# Reading a minibinder's interface with a ferredoxin-type domain

The starting design is a 79-residue minibinder that rests its strands and neighbouring loops against its target, a 2Fe-2S ferredoxin-type domain-containing protein from Actinomycetes.

Target sequence: MQQPGGDNVTVTVQPKGIVLDVARGQSVYEAAVEQSVRWPTTCEGMGTCHMCFMSVIEGAEHLNSVEPFEAEGLEAVLDPVNEGTLRLACQARPVGDLVVVKRGVRKTA

Starting binder: GLSYYIISFKFEKDGEKRYKNERFPENMSKEEIKKYVVELIKKYIAAGYKLIAFDTEFDDAFEDFSEFLSNRFDIFFRQ

This is the structural model for those sequences.
């Protein structure tokens, strides 16, 4: 049984304002899946499709380092946003609150 | 820079996966996008690929595109 909420951080996904509770060691993408939030993807978190890219507009210093696999994928991202720090949501593991921008993130009904 | 929306496709041929991200100008109509997507998919099918999945950055468009592509290519997509 995981302990309730003490280690979780809050990731707010703009523009829709969707709020994710992200556990220590969990990626933003993994948290979305767990909480019935569809994050745009075709590789389901493997890091190979790069579709999960997001712009981190607050709290980028709370993220794990960009590893070579992620860096390679970030170079392939088409038309990245000009604002914030670019990350792949399936590789981004926050230890503090974030605000990110990603279009197409939606609650599943 | 230019503002675009992304649609991502997963294709598969003989167990090998291929991911293709396509960008579309923000002002392109969904009808125009569907025409481009059909031709893209036909090109991959002619090369021996199967379309396995897609996803999109368009708000409220996944279900519409899913229904359209499912009917056009006889494919079932899961959300």
């Amino acid at each position: 049984m995981q302990q309730p909420g003490g280690d979780n951080v809050t990731v707010t996904v703009q523009p829709k304002g969707i709020v994710l509770d992200v556990a220590r060691g969990q990626s933003v993408y993994e948290a979305a899946v767990e909480q019935s939030v569809r994050w745009p993807t075709t590789c389901e978190g493997m890091g190979t499709c790069h579709m999960c890219f997001m712009s981190v507009i607050e709290g980028a210093e709370h993220l794990n380092s960009v590893e070579p696999f992620e860096a390679e994928g970030l170079e392939a991202v088409l038309d990245p946003v000009n604002e914030g720090t670019l990350r792949l949501a399936c590789q981004a593991r926050p230890v503090g609150d974030l605000v990110v921008v990603k279009r197409g993130v939606r609650k599943t009904a | 820079g230019l503002s675009y929306y992304i649609i991502s496709f997963k294709f598969e041929k003989d167990g090998e996966k291929r991911y293709k991200n396509e960008r579309f100008p923000e002002n392109m109509s969904k009808e125009e996008i569907k025409k481009y997507v059909v031709e893209l998919i036909k090109k991959y099918i002619a090369a021996g690929y199967k379309l396995i999945a897609f996803d999109t950055e368009f708000d409220d468009a996944f279900e519409d595109f899913s229904e359209f592509l499912s009917n056009r290519f006889d494919i079932f997509f899961r959300q």

The binder's I6 lies against target M51 and F53, while its Y19 covers target T42, C43, T48 and C49. Its acidic D55, E57 and D59 pair with target arginines and lysines.

All structures and binding changes here are computed, with none measured in the lab. Substitutions are always in the binder, and each mutant is compared with the parent sequence, the best design so far.

## 1. Positions 4 and 6

Is it favourable to change Y to F at position 4 and I to M at position 6? Loop residue Y4 contacts target D79 and R103, and I6, on the first strand, touches target M51 and F53.

Yes, predicted binding improves, and this mutant becomes the parent sequence. F4 keeps a backbone hydrogen bond to target R103 but leaves D79, while M6 retains the old partners. Binder R23 gains a hydrogen bond to target V77's backbone. Flexible methionine may fit this greasy patch better, though neither substitution is tested alone.

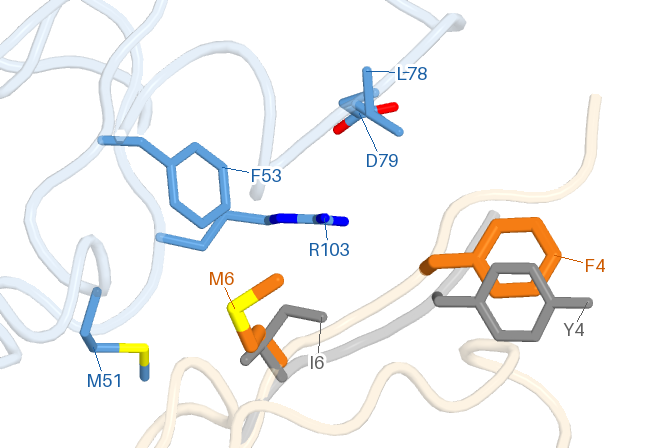
Y to F at position 4 and I to M at position 6 near target M51, F53, D79 and R103, with old side chains gray, new ones orange and target residues blue. Throughout, dashed lines are the polar contacts of just the one model drawn; a bond that most other predictions lack is treated as absent in the text.

## 2. Positions 10, 54 and 78

Does it help or hurt to change K to R at position 10, F to L at position 54 and R to K at position 78? Strand residues K10 and F54 graze target T42, and loop residue R78 has no lasting contact.

It hurts in the prediction. R10 hydrogen-bonds to target T42's backbone, but binder Y19 stops packing against that threonine, possibly a poor trade.

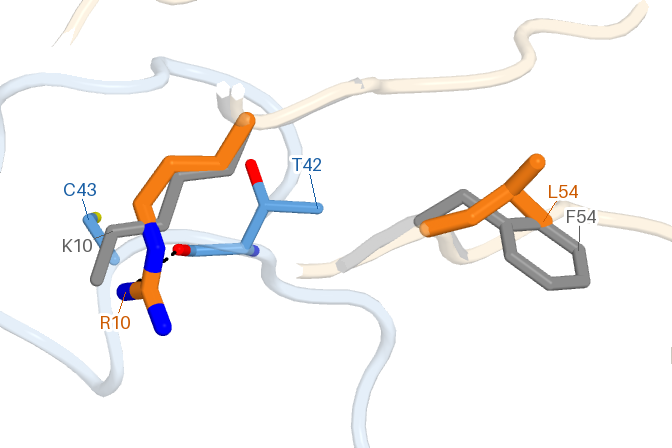
K to R at position 10 and F to L at position 54 beside target T42 and C43.

## 3. Positions 53 and 55

Is binding increased, decreased or unchanged by A to K at position 53 and D to S at position 55? On the third strand, A53 skims target T42, while D55 forms salt bridges with target R38 and R106.

Predicted binding is decreased. K53 pairs with target E44, and S55 hydrogen-bonds to target R38 and T41. Neutral serine cannot form the aspartate's salt bridges, which probably outweighs the gain.

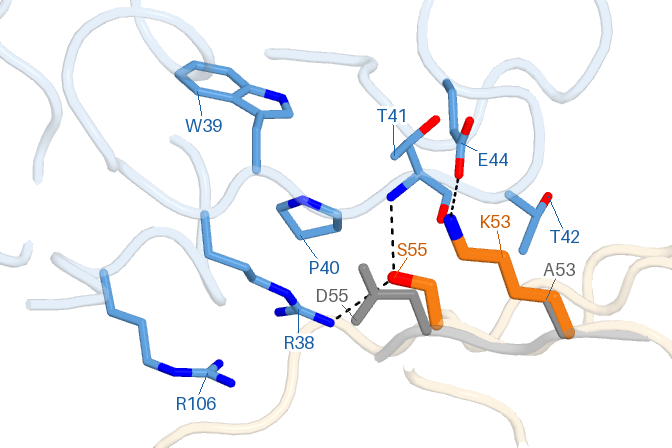
A to K at position 53 and D to S at position 55 near target R38, T41, E44 and R106.

## 4. Positions 3 and 55

What happens with S to N at position 3 and D to S at position 55? Loop residue S3 brushes target R103, and D55 bridges the target's R38 and R106.

Modelled binding falls. N3 finds no regular partner, and S55 again offers hydrogen bonds without charge. Since S3 contributed little contact, the missing carboxylate is the likelier cause.

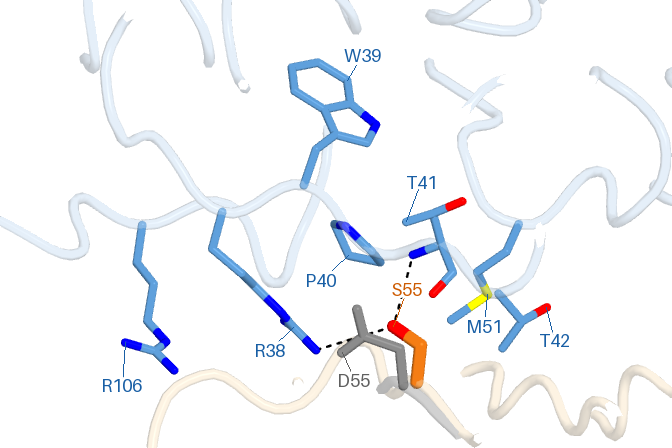
D to S at position 55 among target R38, P40, T41 and R106.

## 5. Positions 8, 19 and 57

Would S to V at position 8, Y to V at position 19 and E to H at position 57 be favourable? S8 hydrogen-bonds to target T42, Y19 covers the target's cysteine-bearing loop, and E57 pairs with target K102.

No, the prediction is far worse, and the binder cannot be placed reliably. Removing a hydroxyl, a broad ring and a charge together may undo several anchors.

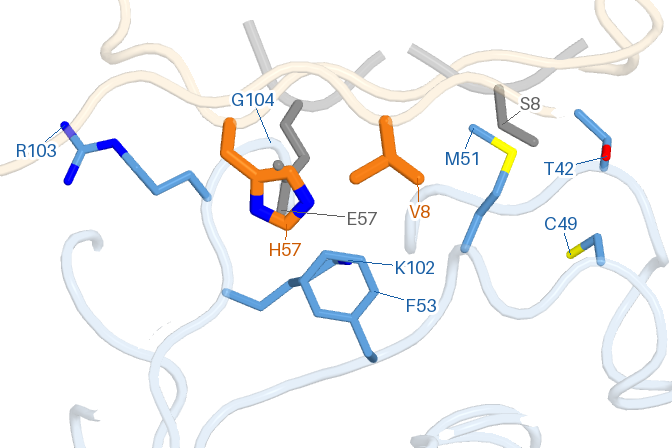
S to V at position 8 and E to H at position 57, shown with target T42, M51, K102 and R103.

## 6. Positions 10 and 78

Do K to Y at position 10 and R to K at position 78 help or hurt? K10 only skims target T42, and R78 has no steady partner.

They hurt predicted binding badly. Neither new residue engages the target further, and binder E57 slips off target F53. These modest changes do not explain so large a drop.

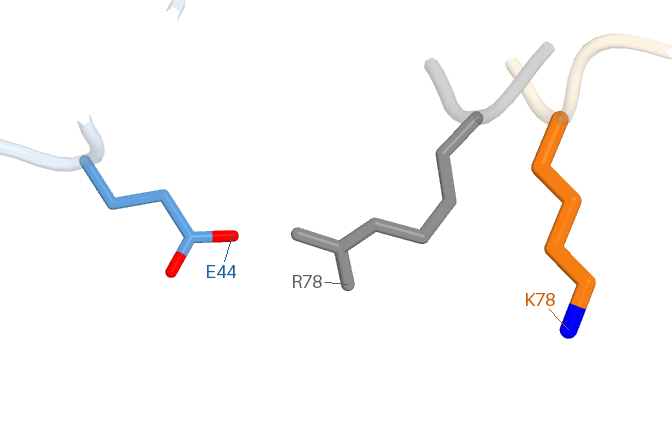
R to K at position 78, shown with target E44.

## 7. Positions 54 and 64

How would you classify the effect of F to L at position 54 and D to E at position 64? F54 grazes target T42, while D64, on the second helix, makes no stable contact.

It is a predicted decrease. The contacts are essentially unchanged and offer no explanation.

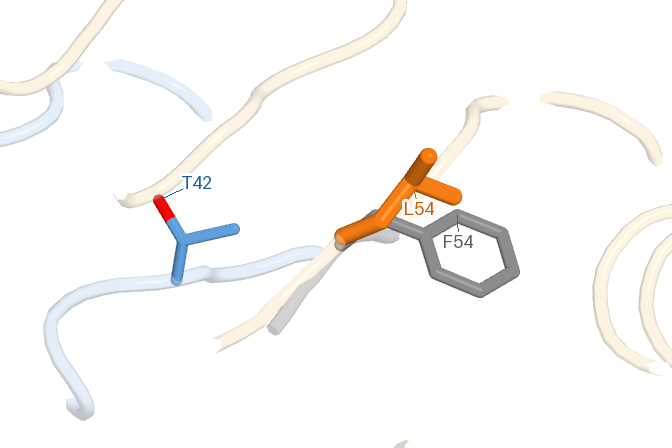
F to L at position 54 beside target T42.

## 8. Positions 5, 23 and 78

Suppose we change Y to K at position 5, R to Q at position 23 and R to N at position 78: what follows? Y5 rests on target R103. R23, on the second strand, hydrogen-bonds to the backbone of target V77 and L78, and R78 has no settled partner.

Computed binding drops sharply. K5 scarcely reaches target R103, and Q23 holds L78 but loses V77. Replacing a ring with a positive charge beside arginine plausibly contributes.

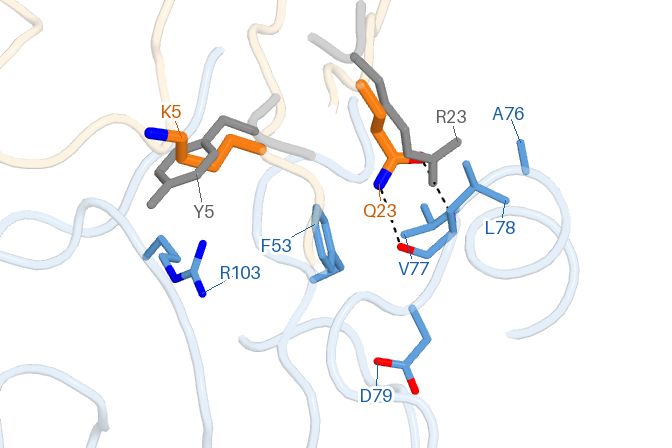
Y to K at position 5 and R to Q at position 23 near target V77, L78 and R103.

## 9. Positions 5, 10 and 55

Are Y to F at position 5, K to R at position 10 and D to G at position 55 favourable? Y5 leans on target R103, K10 brushes target T42, and D55 pairs with target R38 and R106.

No, they are predicted to be strongly unfavourable. F5 and R10 behave like their predecessors, but G55 makes only glancing contact. The lost salt bridges are the leading suspect, and glycine may also loosen the strand.

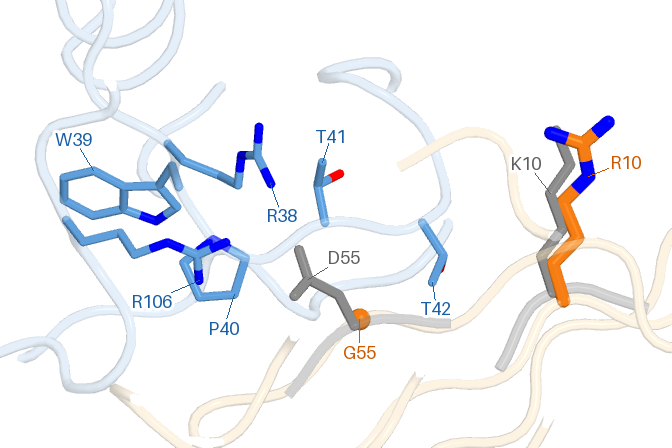
K to R at position 10 and D to G at position 55 near target R38, T42 and R106.

## 10. Positions 1, 2 and 63

Will G to S at position 1, L to F at position 2 and E to D at position 63 help or hurt? Neither the N-terminal pair nor helical E63 touches the target consistently.

They help in the model, giving a new parent sequence. F2 settles against target F53, S55, D79, N82 and L86. S1 makes a backbone hydrogen bond with target N82, and binder S3 now hydrogen-bonds to target D79. With D63 still out of contact, the ring anchoring the terminus is a plausible, though not isolated, cause.

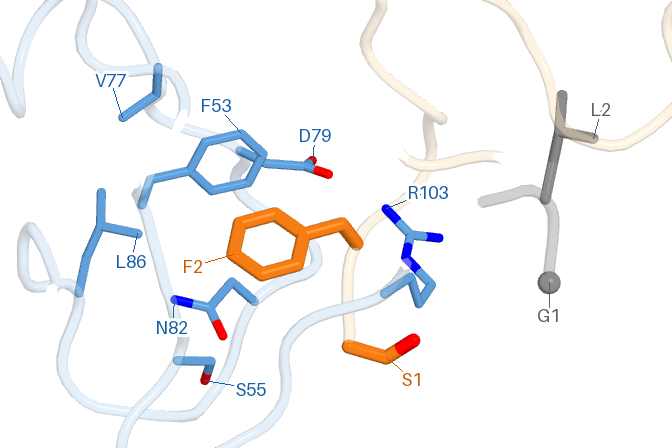
G to S at position 1 and L to F at position 2 near target F53, D79, N82 and L86, with the old binder laid onto the new pose.

## 11. Positions 3, 16 and 54

Does binding rise, fall or hold with S to N at position 3, E to V at position 16 and F to L at position 54? S3 contacts target D79 and V81, strand residue E16 has no regular partner, and F54 skims target T42.

It is predicted to fall. N3 keeps V81 but loses the hydrogen bonds to D79, suggesting that compact serine fits better. Binder S1 also releases target N82, and binder D55 releases target R106.

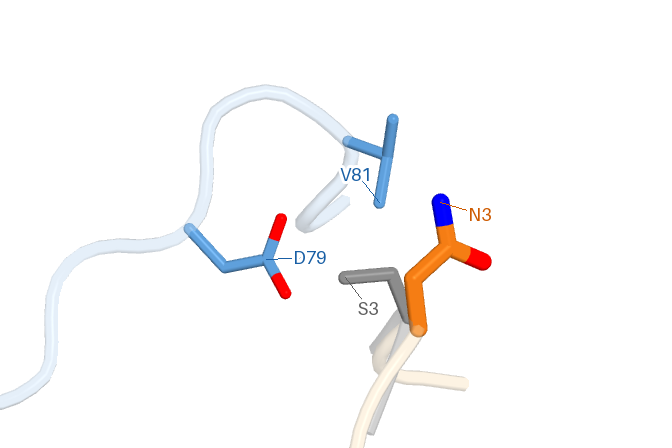
S to N at position 3 beside target D79 and V81.

## 12. Positions 3, 9 and 23

What becomes of binding with S to N at position 3, F to Y at position 9 and R to K at position 23? S3 hydrogen-bonds to target D79, F9 grazes target T42, and R23 contacts target A76, V77 and L78.

Expected binding weakens. N3 keeps its backbone bond to D79 without the side-chain one, and K23 holds only A76. Lysine probably cannot match the spread of arginine's hydrogen-bond donors.

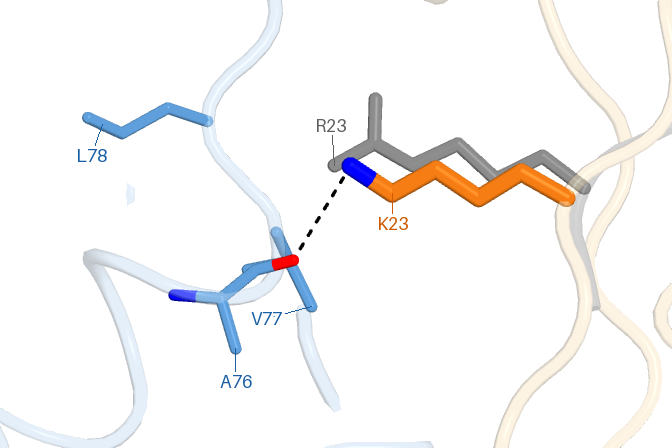
R to K at position 23 beside target A76, V77 and L78.

## 13. Positions 3, 53 and 62

Is combining S to N at position 3, A to K at position 53 and F to Q at position 62 favourable? S3 holds target D79, while A53 and helical F62 just brush target T42 and R106, respectively.

No, the model finds it unfavourable. K53 pairs with target E44, but N3 lets go of target D79 and binder D55 loses target R106. Those losses may outweigh the new pair.

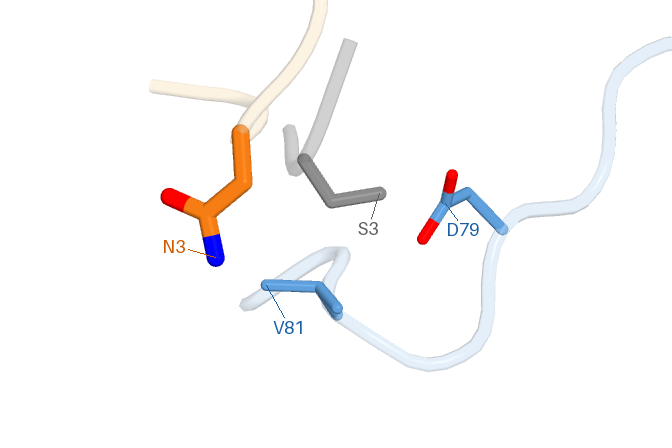
S to N at position 3 beside target D79 and V81.

## 14. Positions 9 and 53

Do F to Y at position 9 and A to K at position 53 help or hurt? Both old residues lightly touch target T42.

They hurt, by prediction. Y9 stays peripheral, while K53 reaches target T41, T42 and E44. Binder S1 and D55 lose target N82 and R106, respectively, so local gains may come at a cost elsewhere.

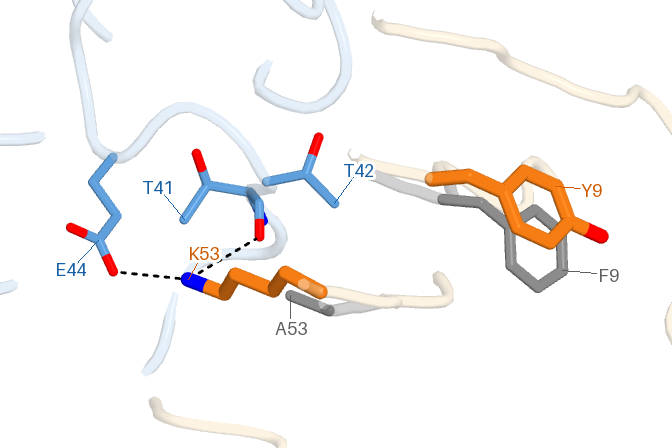
F to Y at position 9 and A to K at position 53 near target T41, T42 and E44.

## 15. Positions 3, 55 and 65

Is binding raised, lowered or unaltered by S to N at position 3, D to S at position 55 and F to I at position 65? S3 holds target D79, D55 bridges target R38 and R106, and helical F65 has no persistent contact.

Computed binding is lowered. N3 loses D79, S55 forfeits the salt bridges, and binder F2 leaves target L86. Both regions probably contribute.

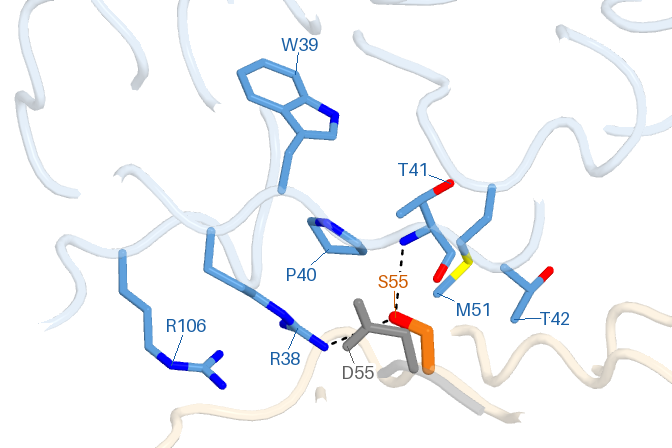
D to S at position 55 near target R38, T41 and R106.

## 16. Positions 57 and 59

What happens if we introduce E to L at position 57 and D to H at position 59? These loop residues form salt bridges, E57 with target K102 and R103, and D59 with target K16. Both hydrogen-bond to target G104's backbone.

Predicted binding plunges. L57 moves against target P40, M51 and F53, H59 turns to target R106, and binder R78 approaches the like-charged target R38. Hydrophobic packing apparently cannot replace the acids on this basic surface.

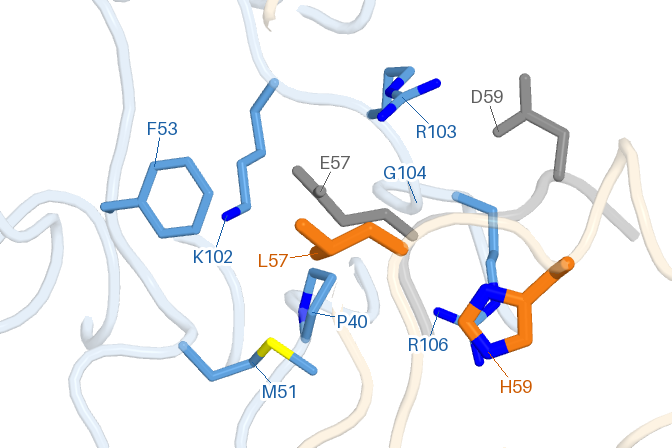
E to L at position 57 and D to H at position 59 near target F53, K102, R103 and R106.

## What this target wants

The best design is mutant 10, which also carries the substitutions from mutant 1. It has a confidently modelled interface and is predicted to bind better than the start.

Final binder: SFSFYMISFKFEKDGEKRYKNERFPENMSKEEIKKYVVELIKKYIAAGYKLIAFDTEFDDAFDDFSEFLSNRFDIFFRQ

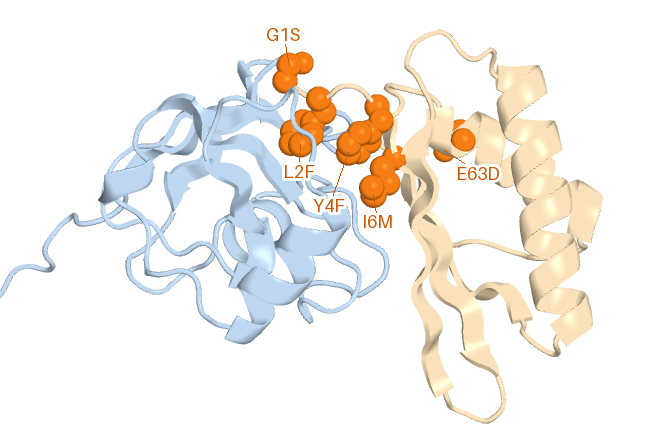
The final complex, with the target pale blue, the binder pale orange and side chains that differ from the start as orange spheres.

Because substitutions come in groups, individual preferences remain inferences. The predictions favour hydrophobic side chains at binder positions 2, 4 and 6 around target F53, and an aromatic ring at position 5 against target R103. They favour acids at 55, 57 and 59, facing the target's arginines and lysines.

They also favour small hydroxyls at binder positions 3 and 8 for target D79 and T42, tyrosine at 19 over the cysteine-bearing loop, and arginine at 23 for the backbone around target V77.

The predictions argue against neutralising those acids, putting asparagine at position 3, or shortening the side chain at 23. Lysine at 53 is also unpromising: it reaches target E44 each time, yet no mutant carrying it improves on its parent sequence.